Side-chain substitutions in a minibinder against a bacterial lyase

The target is a bacterial lyase, or possibly one domain of it: MQVLVNIDVDDLDRAIQFYRDAFGLEVTRRFGGDGAELAGAGAPIYLLRKAQGSRPAGTVAGGRDYARHWTPVHLDFVVDDVDAATSTAVAAGAILEDPPHTHAWGRIAHLCDPFGHGLCILQFTDQGYDAISTVENSPP

The starting design is a 94-residue minibinder: GILEEISDEELIKRVKFKNKKLMKNYLLKLKFIIGDKEVIFLAFVQKSIGGKRFLFINVYDEDGKIIPKKQDIEELDEDDDEEKIKKKAKKKIN

Co-folded model of the target and the binder:
């Protein structure tokens, strides 16, 4: 099984520019003016052009809103240097919400992309989440 | 080392900025010569949606690549004015 990541945006070209400049992602396919496939993040990311106010499905109340919003799902971009990557993302158009803070498992920053999506930039320690895990690793 | 201002034109060539709006946000645009190396120091302020202000120090090598572990981000006090912020930024160069 594979997972694909879809990110709805109201301006496809602006979104491509942001994700290229912030994270060094590469456009590998375009779908007219409706979407783009990006590589370089471990899983394919699809930027999908969806107008402000458009409805995701006929039964869903409300429409898409690209003001800063909270959702129970977000992306963490794992990087080698969170301070450099945060600075690069902000220079590309992200808004910093919380600067990098250090935890036992890594350093993490919280940002908003230009389309209202919350995202994190994360630099793991050598142990990463093993530093705080309460579950045994499957393969010894 | 020798500290000099860097022009907008030279900065565009070396760091390859495509968006001139970003250049208007820089408080300091400096190059610093240490021996036979040049580094570019940029300082700018971003105001978050929640109203907090952050000072960014971005440091690039002579080829316009970001230098690992040289970047800095500082949350500013509400009453820091531009002169205080520039002084903070210059202090971080040292």

The site centers on a target helix bearing A84, S87, V90 and A91, and the strand after it, bearing I95 and L96. The binder's sheet lays F44, F54 and F56 against this surface, while its Q46 hydrogen-bonds to the target backbone. All structures here, and all verdicts on binding, are computed rather than measured. Each step modifies the working design, the best one up to that point.

1. L22F, applied to the binder's second helix, yields a predicted tighter binder and is kept. Both side chains rest on target A91, though the ring may cover it better. Elsewhere, binder K18 now meets target D21, and binder N19 and S48 hydrogen-bond to the backbone of target A91 and L96, respectively, suggesting a better fit overall.

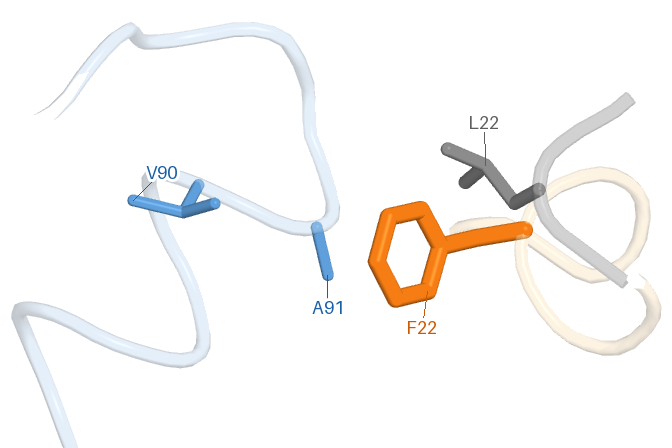
L22F beside target V90 and A91, with the old side chain gray, the new one orange and target residues blue. The close-ups each come from a single predicted structure, whose polar contacts are dashed; only those that persist from model to model count as bonds in the text.

2. As far as predicted binding goes, F44I in the second strand is highly detrimental. Phenylalanine lies against target V90, whereas isoleucine leaves the complex without a reliable model. A shorter, branched side chain may be unable to fill the ring's space. F44 stays.

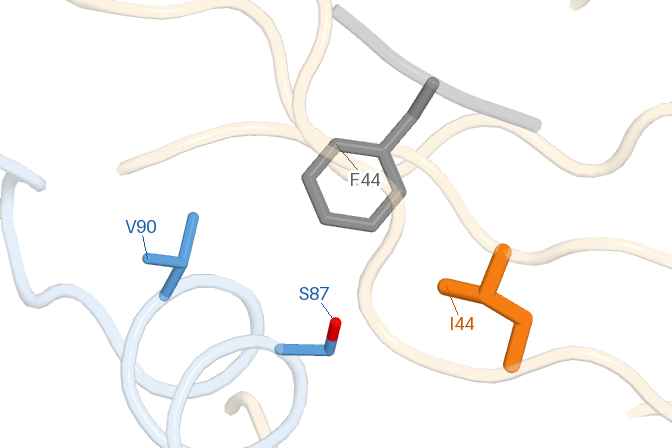
F44I, overlaid on the earlier pose, near target S87 and V90.

3. When F22Y, F44L and I49V are introduced, predicted binding is greatly weakened. The original residues touch target A91, V90, and R68 with I95, respectively, but the variant cannot be placed with confidence. Losing the F44 ring is again a plausible cause, although the other substitutions may share the blame.

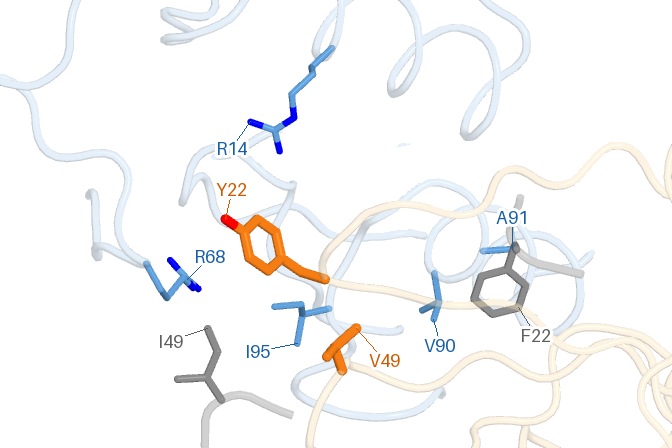
F22Y and I49V, overlaid on the earlier pose, near target R68, A91 and I95.

4. With N19H, F44Q and Q46M, the binder is expected to hold the target far less firmly, and no dependable arrangement emerges. Methionine cannot reproduce Q46's hydrogen bonds to target A94 and L96, glutamine brings a polar group to target V90, and histidine may disturb the bond to target A91. Any of these could matter.

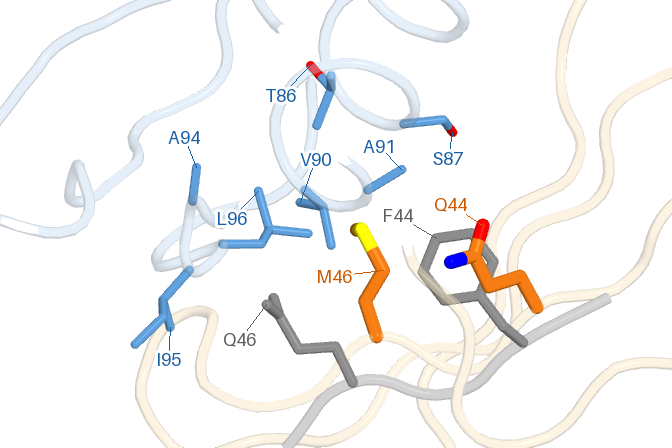
Q46M and F44Q, overlaid on the earlier pose, near target V90, A94 and L96.

5. The K18R variant is predicted to bind much less strongly and is set aside. The loop lysine lies against target D21, and arginine preserves its positive charge, yet the binder's placement becomes uncertain. The contacts do not explain this.

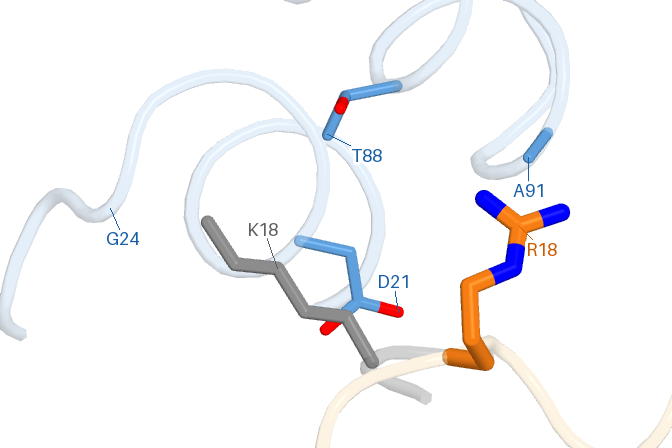
K18R, overlaid on the earlier pose, near target D21 and G24.

6. F44V, F56E and N58Q, applied together, yield a far looser predicted binder with no trustworthy bound structure. In the third strand, F56 had covered target S87, V90 and L96, and N58 had hydrogen-bonded to target S87. Burying a carboxylate on that largely nonpolar patch while shrinking F44 is probably costly.

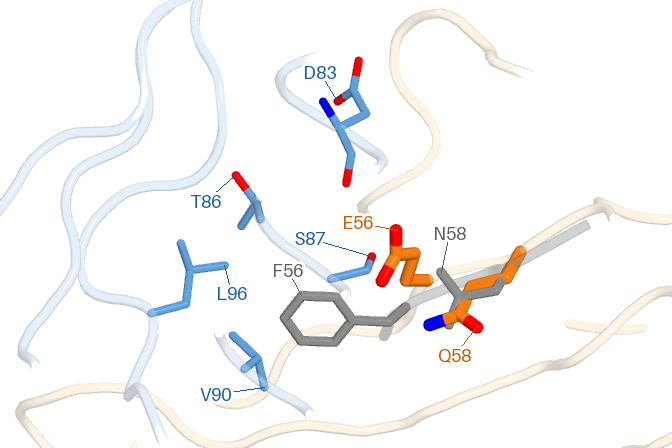
F56E and N58Q, overlaid on the earlier pose, near target S87, V90 and L96.

7. For predicted binding, the combination of K18W, F44M and I49F is severely detrimental. It removes a positive charge beside target D21, replaces the ring on target V90 with a flexible chain, and adds bulk near target R68 and I95. The model is too uncertain to show new contacts or single out a cause.

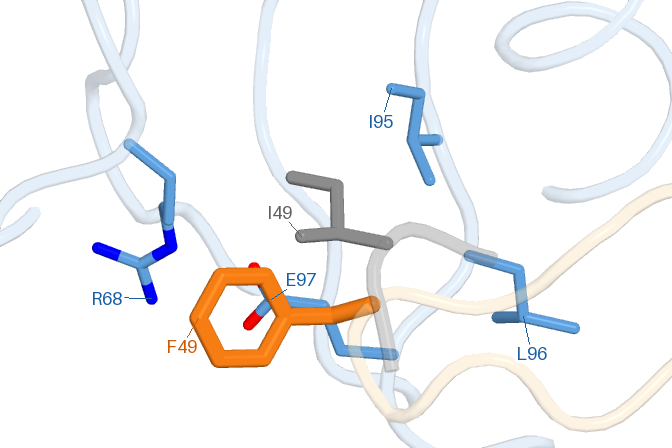
I49F, overlaid on the earlier pose, near target R68 and I95.

8. When I12L, K52R and N58Q are introduced, predicted binding improves, and all three join the working design. Where K52 had no stable partner, R52 forms a salt bridge with target D98 and a hydrogen bond to the backbone of target E97. The longer Q58 keeps the bond to target S87 and also rests against it. Position 12, in the first helix, makes no lasting contact, and binder I49 lets go of target R68 and I95. The new third-strand contacts plausibly supply the gain, but no substitution is isolated.

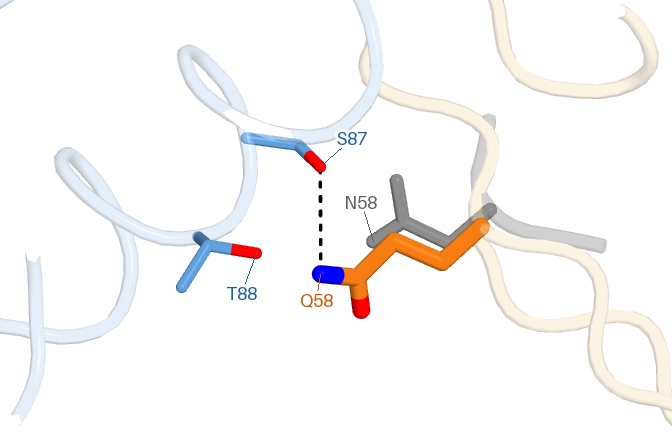
N58Q beside target S87 and T88.

9. With F54H, Q58I and Q71M, the binder is modelled as holding the target much less firmly, without a well-defined position. Histidine is more polar than the phenylalanine lying on target L96 and P99, isoleucine cannot hydrogen-bond to target S87, and methionine removes an amide beside target D83 and A84. Each is a possible mismatch.

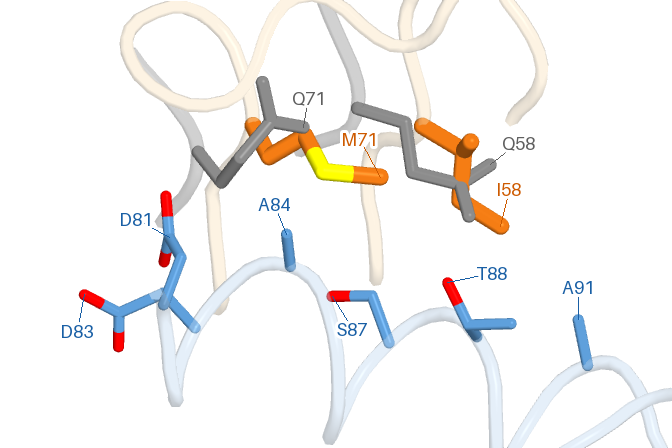
Q71M and Q58I near target D83, A84 and S87.

10. The variant with S48L, F54Y and F56Y is expected to bind far less strongly. No credible complex results. Leucine lacks serine's hydroxyl for bonding to the backbone of target L96, while the tyrosines add hydroxyls around target V90, L96 and P99, where they may find neither room nor partners.

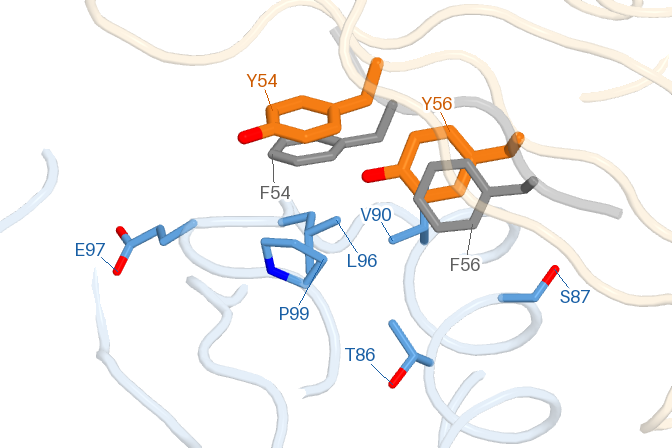
F56Y and F54Y near target V90, L96 and P99.

11. L3E, K18R and I49R, applied together, yield a predicted tighter binder and are carried forward. R18 keeps the contact with target D21, reaches target G24 and hydrogen-bonds to the backbone of target A22. R49 meets target R68 despite their like charges, binder F44 gains target S87, and loop position 3 has no steady contact either way. K18R alone fared badly in step 5, so its effect may depend on the surrounding sequence, or its companions may supply the benefit.

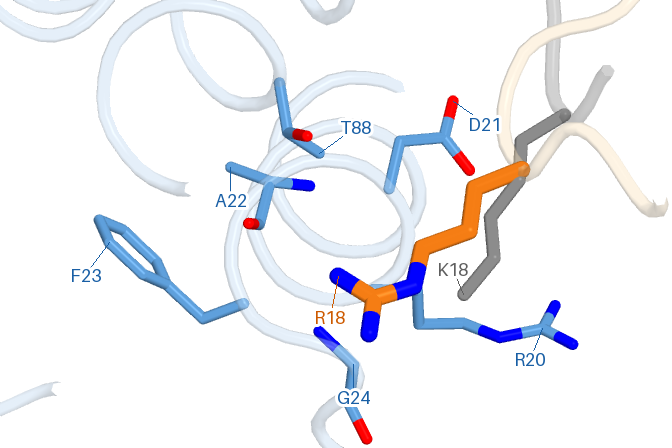
K18R beside target D21, A22 and G24.

12. As far as predicted binding goes, I34L, I66P and D72F together are neutral and are not kept. Proline gives up the loop's contact with target A84, phenylalanine loses a marginal brush with target D83, and position 34 has no stable partner. These peripheral contacts appear to contribute little.

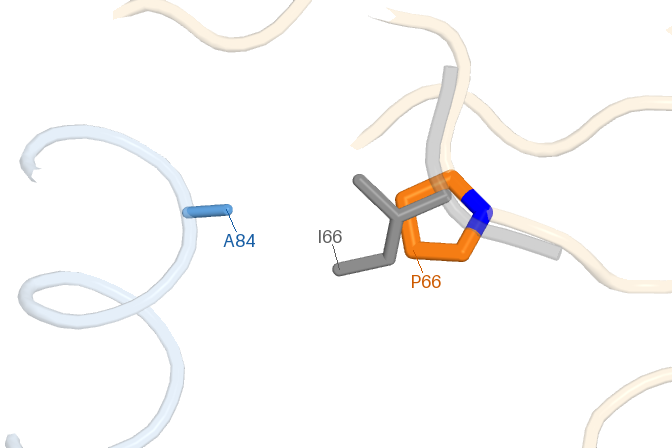
I66P beside target A84.

13. When I34L is introduced alone, predicted binding is essentially unchanged. Neither isomer at this first-strand position engages the target steadily, which fits the result. The working design retains I34.

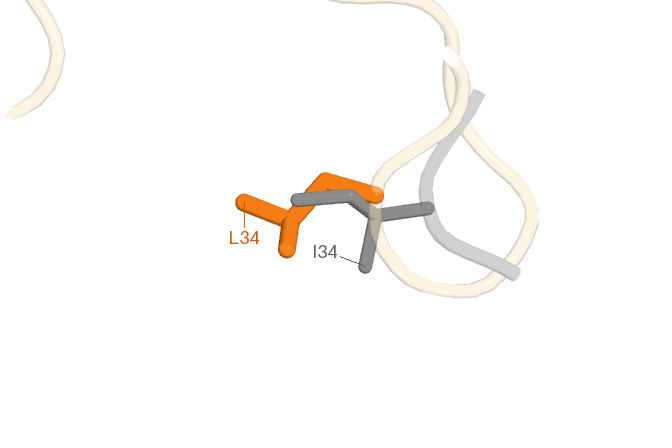
I34L, with no target residue close enough to draw.

14. With S48Y, F56Q and Q58T, the binder is predicted to hold the target far less firmly, and it docks differently. Y48 contacts target P114 in place of serine's bond to target L96. Q56 trades the ring's packing for hydrogen bonds to the backbone of target V90 and A94 and a contact with target I95, while position 58 moves from target S87 to V90. The new bonds apparently cannot make up for the original fit.

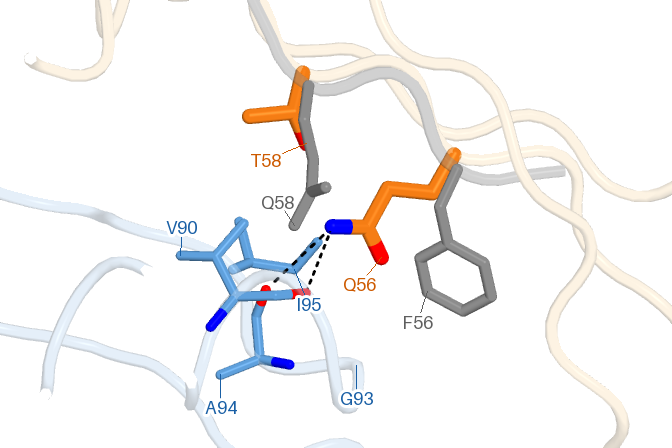
F56Q and Q58T near target V90, A94 and I95, with the old binder overlaid on the new pose.

15. The variant with R18Q, R49S and F56I is computed to bind much less strongly. The binder shifts, and Q18 and S49 hydrogen-bond to target D21 and E97, respectively. However, I56 retains only target V90 of the ring's partners, binder F44 leaves target S87 and V90, and binder N19 loses its bond to target A91. Losses at the center seem to outweigh gains at the rim.

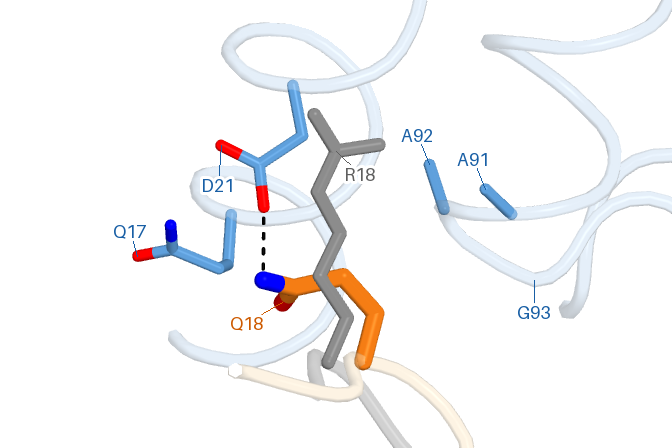
R18Q near target Q17, D21 and A92, with the old binder overlaid on the new pose.

16. F56L, applied alone, yields a far looser predicted binder that cannot be reliably positioned. Leucine is still hydrophobic, so spanning target S87, V90 and L96 probably requires the size and flat shape of phenylalanine as well.

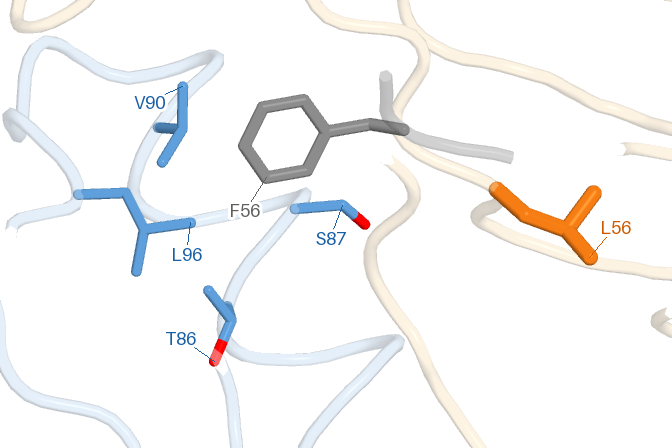
F56L, overlaid on the earlier pose, near target S87, V90 and L96.

17. For predicted binding, Q46M, F54Y and Q58N together are strongly detrimental. M46 loses the backbone bonds to target A94 and L96, and Y54 keeps target P99 but not L96, although N58 still bonds to target S87 and adds A84. As the binder slides, its R49 gains a backbone bond to the target strand, but its S48 and R52 lose theirs and its F44 leaves target V90. Q46 may help hold the alignment, though it is not tested alone.

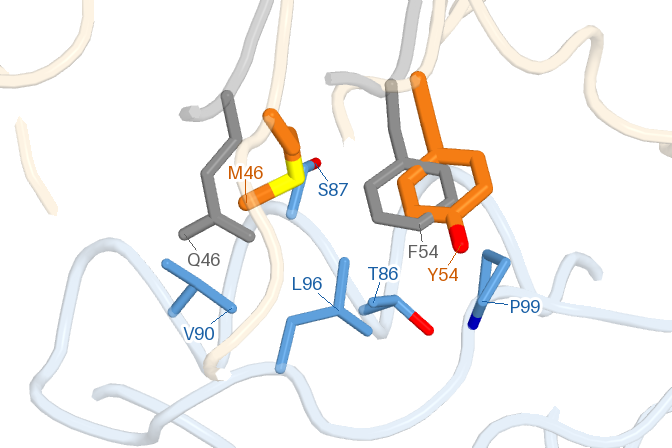
Q46M and F54Y near target V90, L96 and P99, with the old binder overlaid on the new pose.

18. When N19I, F22Y and Q71E are introduced, predicted binding is sharply weakened. Y22 adds packing and a backbone hydrogen bond at target A92, but I19 loses target D21 and the bond to target A91. E71 leaves target D83 and A84, perhaps repelled by the aspartate. The loop losses may outweigh anything the tyrosine offers.

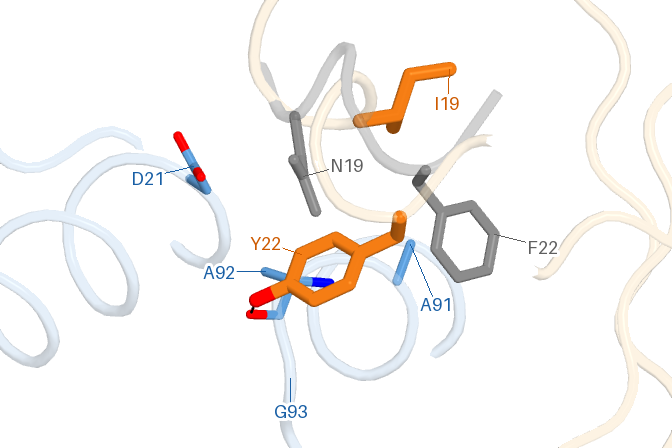
F22Y and N19I near target D21, A91 and A92.

The best design is that of step 11, which carries L3E, I12L, K18R, L22F, I49R, K52R and N58Q and is predicted to bind far better than the start: GIEEEISDEELLKRVKFRNKKFMKNYLLKLKFIIGDKEVIFLAFVQKSRGGRRFLFIQVYDEDGKIIPKKQDIEELDEDDDEEKIKKKAKKKIN

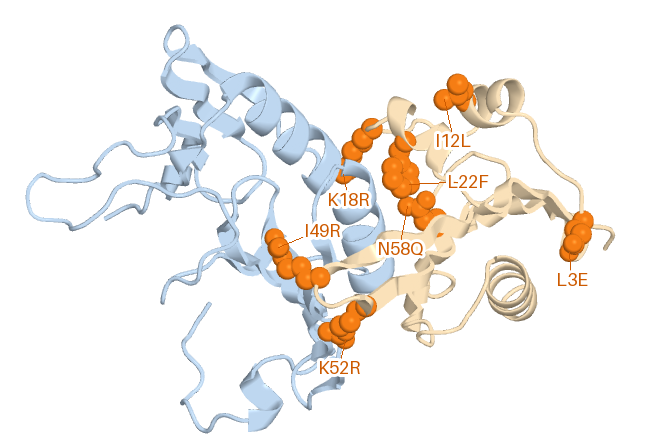
The final complex, with the target pale blue, the binder pale orange and side chains that differ from the start as orange spheres.

The predictions favor a binder that covers the target's nonpolar patch with phenylalanines: F44 and F56 around target V90, F22 on target A91, and F54 on target L96 and P99. Single substitutions support the rings at 22, 44 and 56, while the case for F54 rests on combined changes.

Around this core, they favor polar side chains that reach the target backbone: binder N19 to target A91, Q46 to target A94 and L96, and S48 to target L96. The preferred design also places Q58 on target S87, Q71 by target D83, and arginines at 52 and 18 beside target D98 and D21, although R18 is favored only in combination.

The predictions argue against smaller or polar replacements for the central rings and, less directly, against swapping hydrogen-bonding amides for hydrophobic side chains or putting an acid beside target D83. Extra hydrogen bonds are not expected to help when they come at the cost of the central packing.